Engineer: What surface does the binder cover on this DUF2442 domain-containing protein from a Bacteroidota bacterium?

The target is: MNKIINISLQEPFKILCYFNNGEQRILDLKQALNPEQKYTKKVFDQKVFNQAKIGSFGEIFWEGIAEMKDLNGNVIPCEYDICPDFAYLNSKPI

The starting minibinder, 87 residues long, is: GISQFDFLSKDELEIINKLAEEFGITLVQAFKILKRKGRVVDALEEALGIEVDPKSAESWVEAFEELKEKLGDDNPLKYFLPLDEFQ

The two are predicted to dock like this:
Amino acid sequence: MNKIINISLQEPFKILCYFNNGEQRILDLKQALNPEQKYTKKVFDQKVFNQAKIGSFGEIFWEGIAEMKDLNGNVIPCEYDICPDFAYLNSKPI
Amino acid sequence: GISQFDFLSKDELEIINKLAEEFGITLVQAFKILKRKGRVVDALEEALGIEVDPKSAESWVEAFEELKEKLGDDNPLKYFLPLDEFQ
């Protein structure tokens, strides 16, 4: 399955994904994600959405909006991500 | 479709498949652990006092089994996943 090598953010909450196989696909977050989930809902803040980044595995991610508990019991921030397979399967070709 | 995570190396695919199989988590959850591999390996090595081969699925599984025993926690992978994965 393909990696995301570039993104272009579009309103409302859509991401044009450029895949390494040359395909371009629109991922509509309102249709692909459940906005009632605790961390997912944070992505539907325009300021947060605009900070989308591409990770080294070709995923889309937002820093610091999710949380995890480390081995010492401390709650620490972590990224919220969309894996490339999910993005490909849930997007539409342009 | 059967083609998931084909963008990963052979070693990486073995790791996520083995973690999913041995600990009963999803492939997506195993992938999230893999993408944090530097942090995961460091935390396992510090907690257990062992060396973990980051390219060996067997080494990852053995380390998490040892962590499970040390903590007395049936799901040792949760410490490397977002909290909403388990709530």

Analyst: It covers strands bearing the target's Glu59, Met68, Glu79 and Asp81, the Phe57 loop, the N-terminus and a helix around Asp85. Every structure, gain, loss and tie here is a computational estimate, not a measurement.

Engineer: With the starting design as the incumbent, our best so far, would R36Q/F80M be worth keeping?

Analyst: No, predicted binding declines. The binder's Arg36, in helix 2, rests on the target's Met68 and forms a salt bridge with Glu79, while its Phe80, in helix 4, meets the target's Leu71. The mutant cannot be placed reliably, so losing the charge or the ring could be responsible.

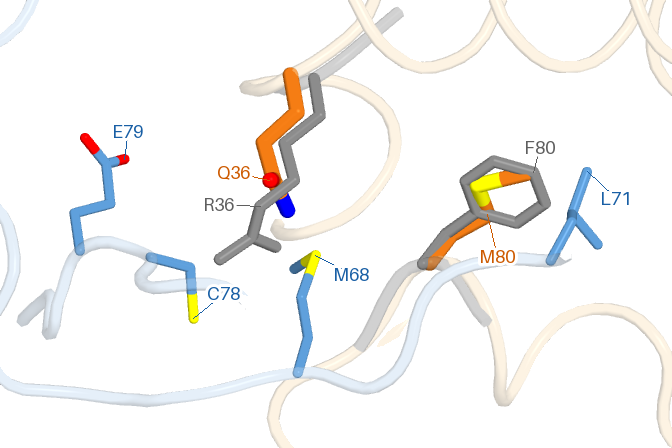
R36Q/F80M near the target's Met68, Leu71 and Glu79, with old side chains gray, new ones orange and target residues blue. Throughout, dashed lines are the polar contacts of just the one model drawn; a bond that most other predictions lack is treated as absent in the text.

Engineer: Would K32L/L83Y disrupt binding?

Analyst: Yes, binding is predicted to suffer. In helix 2, Leu32 lies against the target's Asp81, which Lys32 only grazes, but offers that acid no countercharge. In the binder's C-terminal loop, Tyr83 keeps the backbone hydrogen bond to the target's Glu67 and adds one to Tyr39, though it stops nestling against Glu67. Added contacts need not be favorable overall.

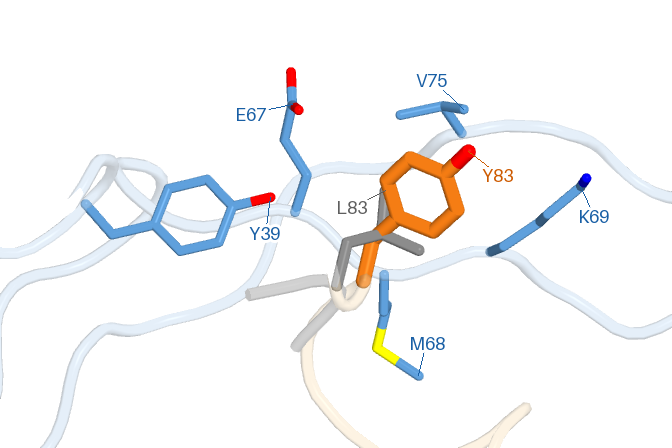
L83Y beside the target's Tyr39, Glu67, Met68 and Lys69.

Engineer: Would I2V/D6S bind more weakly than the incumbent, or more strongly?

Analyst: More strongly, the predictions suggest, so it becomes the incumbent. Both edits lie in the binder's N-terminal loop. Neither Ile2 nor Val2 holds a steady contact, but Ser6 hydrogen-bonds to the backbone of the target's Met1, which Asp6 merely brushes. The binder's Lys32 also gains a salt bridge with Asp81, and its Leu34 reaches Phe57. The serine hydroxyl is a plausible cause, though not isolated.

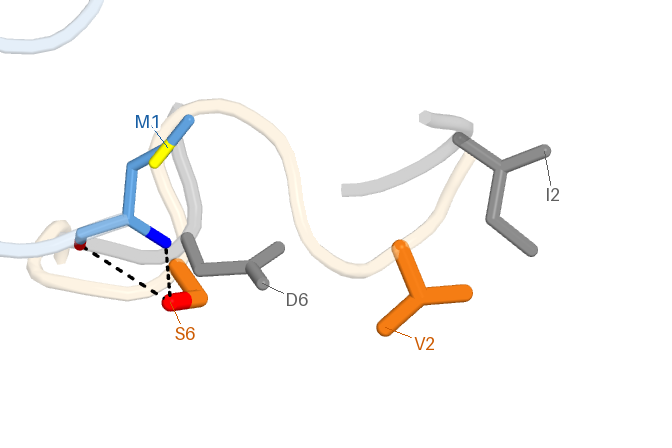
D6S and I2V, with the target's Met1.

Engineer: Is Q4H/P82V expected to be a stronger binder than the incumbent?

Analyst: No, it is modelled as weaker. His4, like Gln4, only skims the target. In the C-terminal loop, Val82 keeps the proline's contact with the target's Cys78 and adds Tyr39 and Ala66. However, the binder's Lys35 loses its salt bridge to Glu59, and its Leu34 leaves Phe57. Those losses may outweigh the gains.

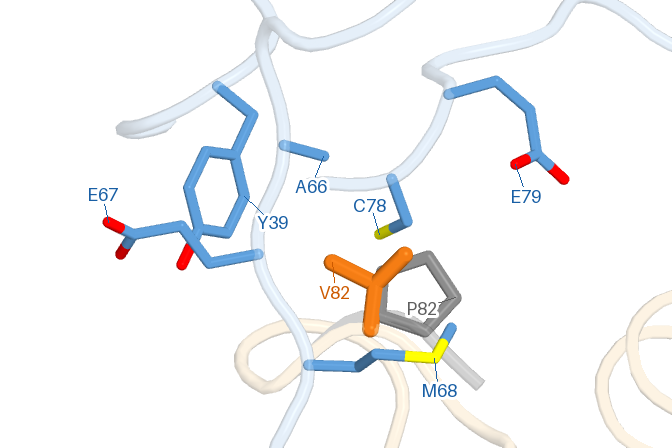
P82V among the target's Tyr39, Ala66 and Cys78.

Engineer: Does R36I/L81K strengthen the binder's hold?

Analyst: No, predicted binding gets far weaker, and no dependable arrangement emerges. Isoleucine cannot replace the binder's Arg36 in pairing with the target's Glu79. Lys81 also puts a charge in the C-terminal loop, where leucine lightly touches the target's Glu67 and Met68. Either could contribute.

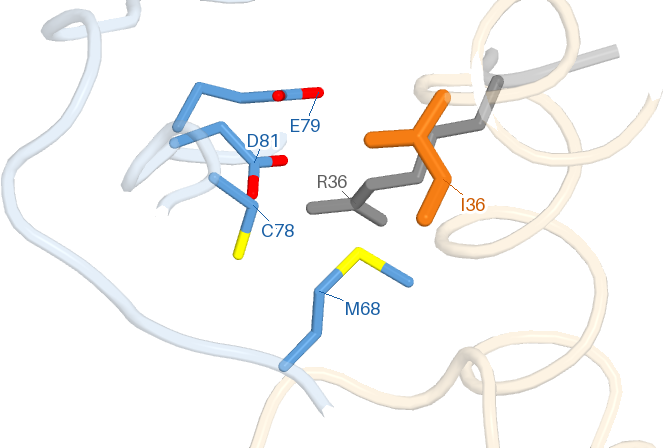
R36I near the target's Met68, Glu79 and Asp81.

Engineer: What is your best estimate: does E12D/R36E strengthen, weaken or preserve binding?

Analyst: Weakens, by this estimate. In the binder's helix 1, either acid at position 12 just grazes the target's Phe57. Glu36, though, replaces the salt bridge to the target's Glu79 with a nearby like charge, so repulsion is a reasonable suspect.

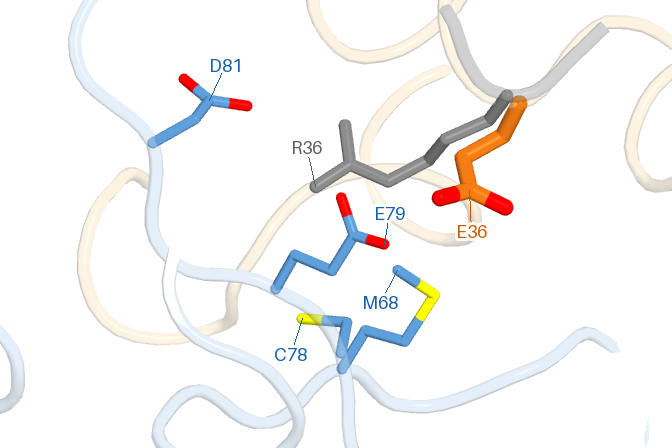
R36E by the target's Met68, Glu79 and Asp81.

Engineer: If we adopted E12D/L34F, would it be worth keeping?

Analyst: No, computed binding falls. In helix 2, Phe34 touches the target's Phe57 as leucine does, while Asp12 loses its faint contact there. The binder's Lys35 also stops lying against Asp81. The contacts explain little, and because E12D appears in the previous mutant too, it could contribute to both declines.

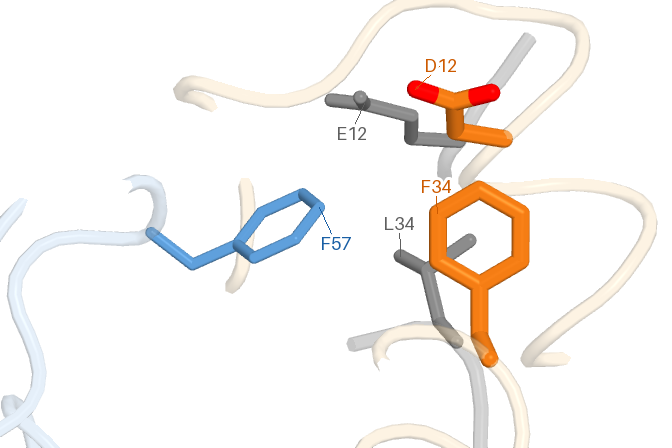
L34F and E12D, with the target's Phe57.

Engineer: Would F5R/L81F disrupt binding?

Analyst: Yes, the prediction is weaker binding, with the binder shifted. Its Phe5 sits against the target's Cys83 and makes a backbone hydrogen bond to Asp85; Arg5 gives up both and only brushes Lys3 and Asn20. Phe81 stays as marginal as leucine. The binder's Phe7 also leaves the target's Pro84, suggesting an unseated N-terminal loop.

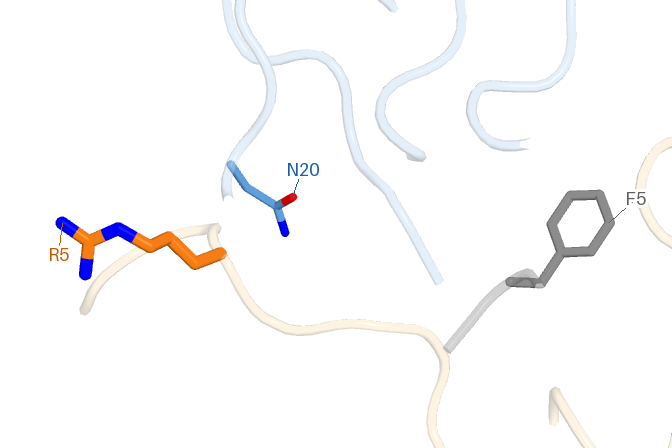
F5R near the target's Asn20, with the old binder laid onto the new pose.

Engineer: Would Q4M/K35R bind more weakly or more strongly?

Analyst: Far more strongly, by prediction, and it is the new incumbent. Met4 settles against the target's Asp85, which glutamine only skims. In helix 2, Arg35 keeps the lysine's contact with Phe57 and its salt bridges to Glu59 and Glu79, while touching Asp81 without the former salt bridge. The binder's Lys32 gains a hydrogen bond to Asp81's backbone. Arginine's broad, flat charged group may suit an aromatic ring bordered by acids, but the edits share the credit.

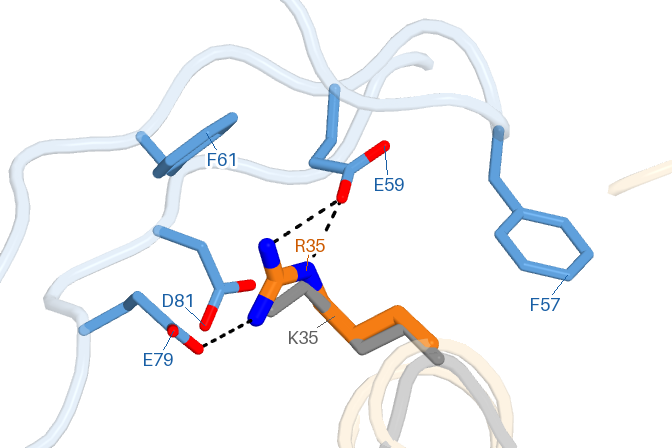
K35R among the target's Phe57, Glu59, Glu79 and Asp81.

Engineer: Is F7Y/R39E a stronger binder than this incumbent?

Analyst: No, it is computed as equivalent, and the incumbent stays. The binder's Tyr7 keeps the phenylalanine's contacts with the target's Asn2, Lys3 and Pro84, adding Met1 and a hydrogen bond to Asp85. In helix 2, Glu39 gives up the arginine's contact with the target's Met68, and the binder's Arg36 loses its bonds to Glu79's backbone and Asp81. Gains and losses may cancel.

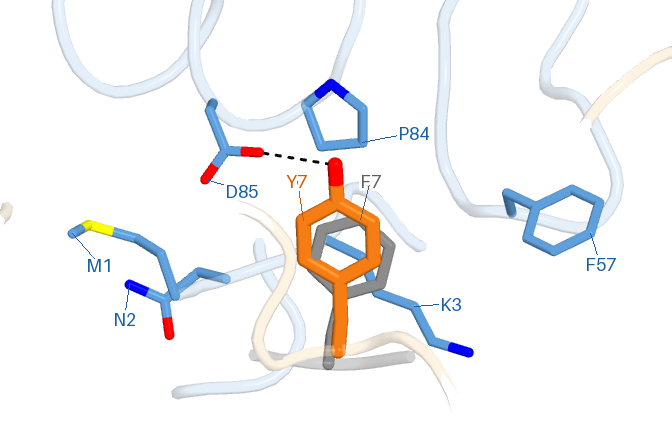
F7Y beside the target's Met1, Lys3, Pro84 and Asp85.

Engineer: Does F31Y/R39Q strengthen the hold on the target?

Analyst: No, modelled binding gets much weaker. In helix 2, Phe31 touches the target's Phe57, Glu59, Cys83 and Pro84; Tyr31 retains only Phe57 and Cys83. Gln39 loses Met68, but so does Glu39 in the mutant that ties. I therefore suspect the added hydroxyl fits poorly, though it is not tested alone.

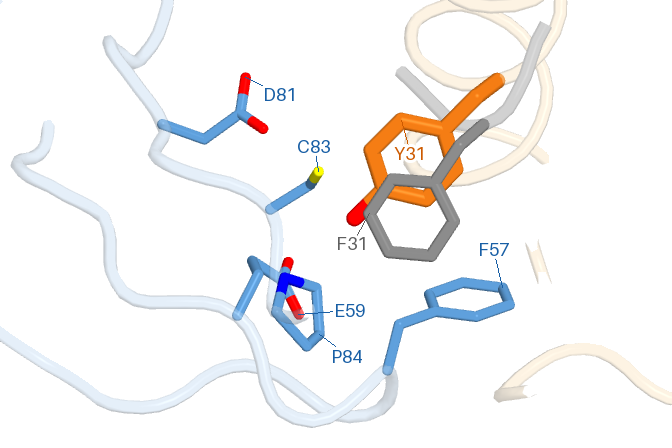
F31Y among the target's Phe57, Glu59, Cys83 and Pro84.

Engineer: By your best estimate, does F7L/R35Q strengthen, weaken or preserve binding?

Analyst: Weakens it greatly, by this estimate, leaving no trustworthy placement. Leu7 removes the binder's ring beside the target's Lys3 and Pro84. Gln35 can hydrogen-bond but cannot form the arginine's salt bridges with the target's Glu59 and Glu79. Either loss could matter.

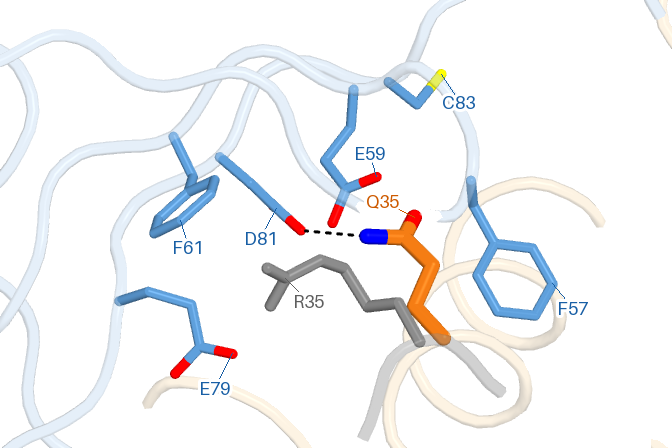
R35Q near the target's Phe57, Glu59, Glu79 and Asp81.

Engineer: Would F7I/L8F be worth adopting?

Analyst: No, predicted binding drops sharply. The binder's Ile7 keeps the target's Lys3 but loses Asn2 and Pro84. Phe8 adds Met1 and Lys3 to the leucine's contact with Phe57, yet the loop's hydrogen bonds to Met1 disappear. With the tyrosine and leucine mutants, this suggests position 7 needs a ring, and that one next door is no substitute.

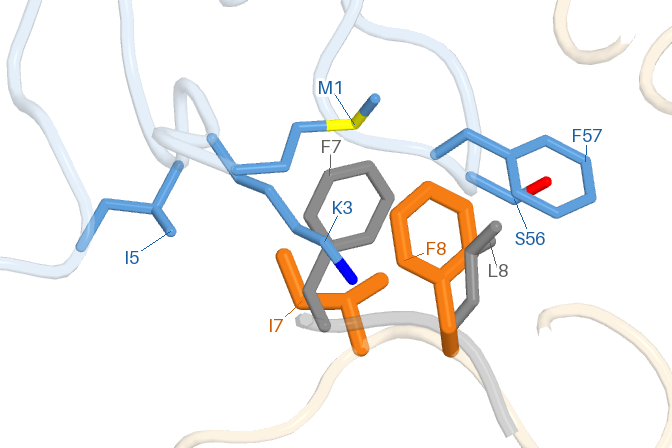
F7I/L8F near the target's Met1, Lys3 and Phe57, with the old binder laid onto the new pose.

Engineer: Would R35A/R36W disrupt binding?

Analyst: Yes, severely in the prediction, and the mutant finds no convincing position. The binder's Arg35 pairs with the target's Glu59 and Glu79, and its Arg36 now pairs with Asp81. Alanine and tryptophan remove both charges, and tryptophan's bulk evidently does not compensate.

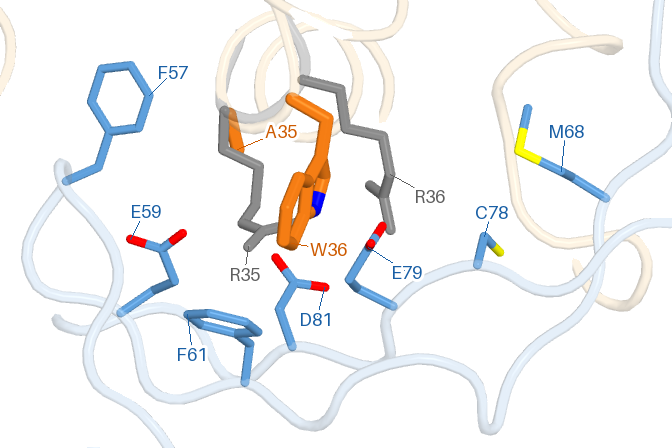
R35A/R36W facing the target's Phe57, Glu59, Glu79 and Asp81.

Engineer: Would K32R/I33V bind more weakly or more strongly than the incumbent?

Analyst: More strongly is the expectation, so it takes over. In helix 2, Arg32 keeps the lysine's salt bridge and hydrogen bond with the target's Asp81 and also lies against it. Leu32 lies there too, in a losing mutant, so combining close contact with charge may be what helps. Neither residue at position 33 contacts the target steadily, though an indirect effect is possible.

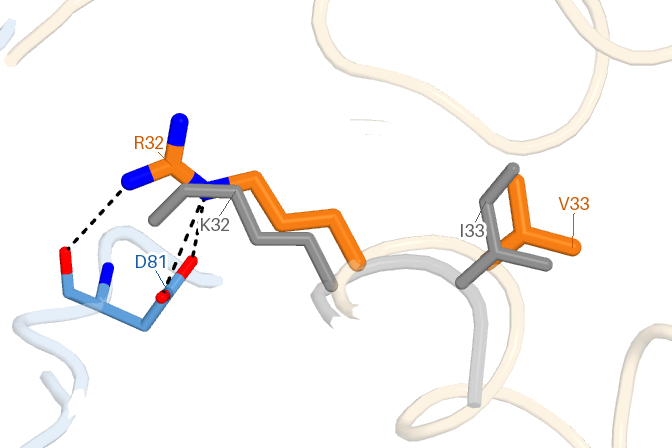
K32R and I33V, with the target's Asp81.

Engineer: Is L71N/Q87D a stronger binder than the incumbent?

Analyst: No, the two are predicted to be about equal, so neither edit is kept. Position 71, in the binder's helix 3, only grazes the target's Leu71 either way. At the binder's C-terminus, Asp87 still touches the target's Phe86 but loses the glutamine's hydrogen bonds to Tyr80 and Asp81's backbone. Those bonds at a chain end may contribute little.

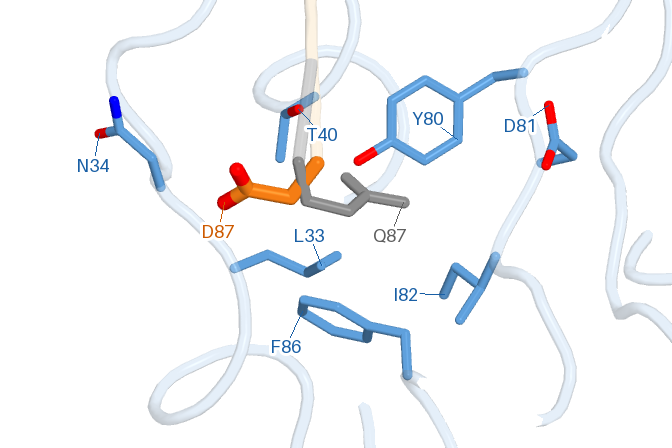
Q87D near the target's Tyr80, Asp81 and Phe86.

Engineer: Which design comes out best overall?

Analyst: The one carrying I2V/Q4M/D6S/K32R/I33V/K35R, predicted to bind far better than the start, with a confidently modelled interface.

Its sequence is: GVSMFSFLSKDELEIINKLAEEFGITLVQAFRVLRRKGRVVDALEEALGIEVDPKSAESWVEAFEELKEKLGDDNPLKYFLPLDEFQ

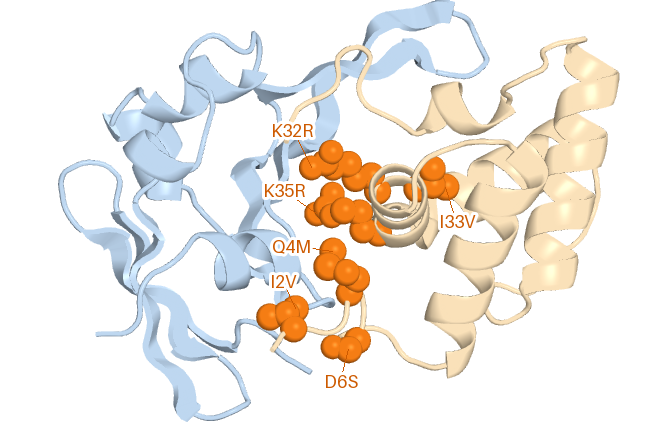
The whole final complex, with the target pale blue, the binder pale orange and side chains that differ from the start as orange spheres.

Engineer: So what does this target want from a binder?

Analyst: The predictions favor arginines at binder positions 32, 35 and 36, facing the target's acidic Glu59, Glu79 and Asp81. Beside them, the binder's Phe31, Leu34 and Leu8 cover the target's Phe57.

In the binder's N-terminal loop, they favor an aromatic ring at 7 against the target's Pro84, with Met4 and Phe5 by Asp85 and serine at 6. In its C-terminal loop, they favor keeping Pro82 against the target's Cys78 and Leu83 with its backbone bonded to Glu67. Binder positions 39, 71 and 87 look more tolerant.

They disfavor removing positive charge at binder positions 32, 35 or 36, an aliphatic side chain at 7, arginine at 5 and tyrosine at 31. Since every mutant pairs edits, each single-position preference remains an inference.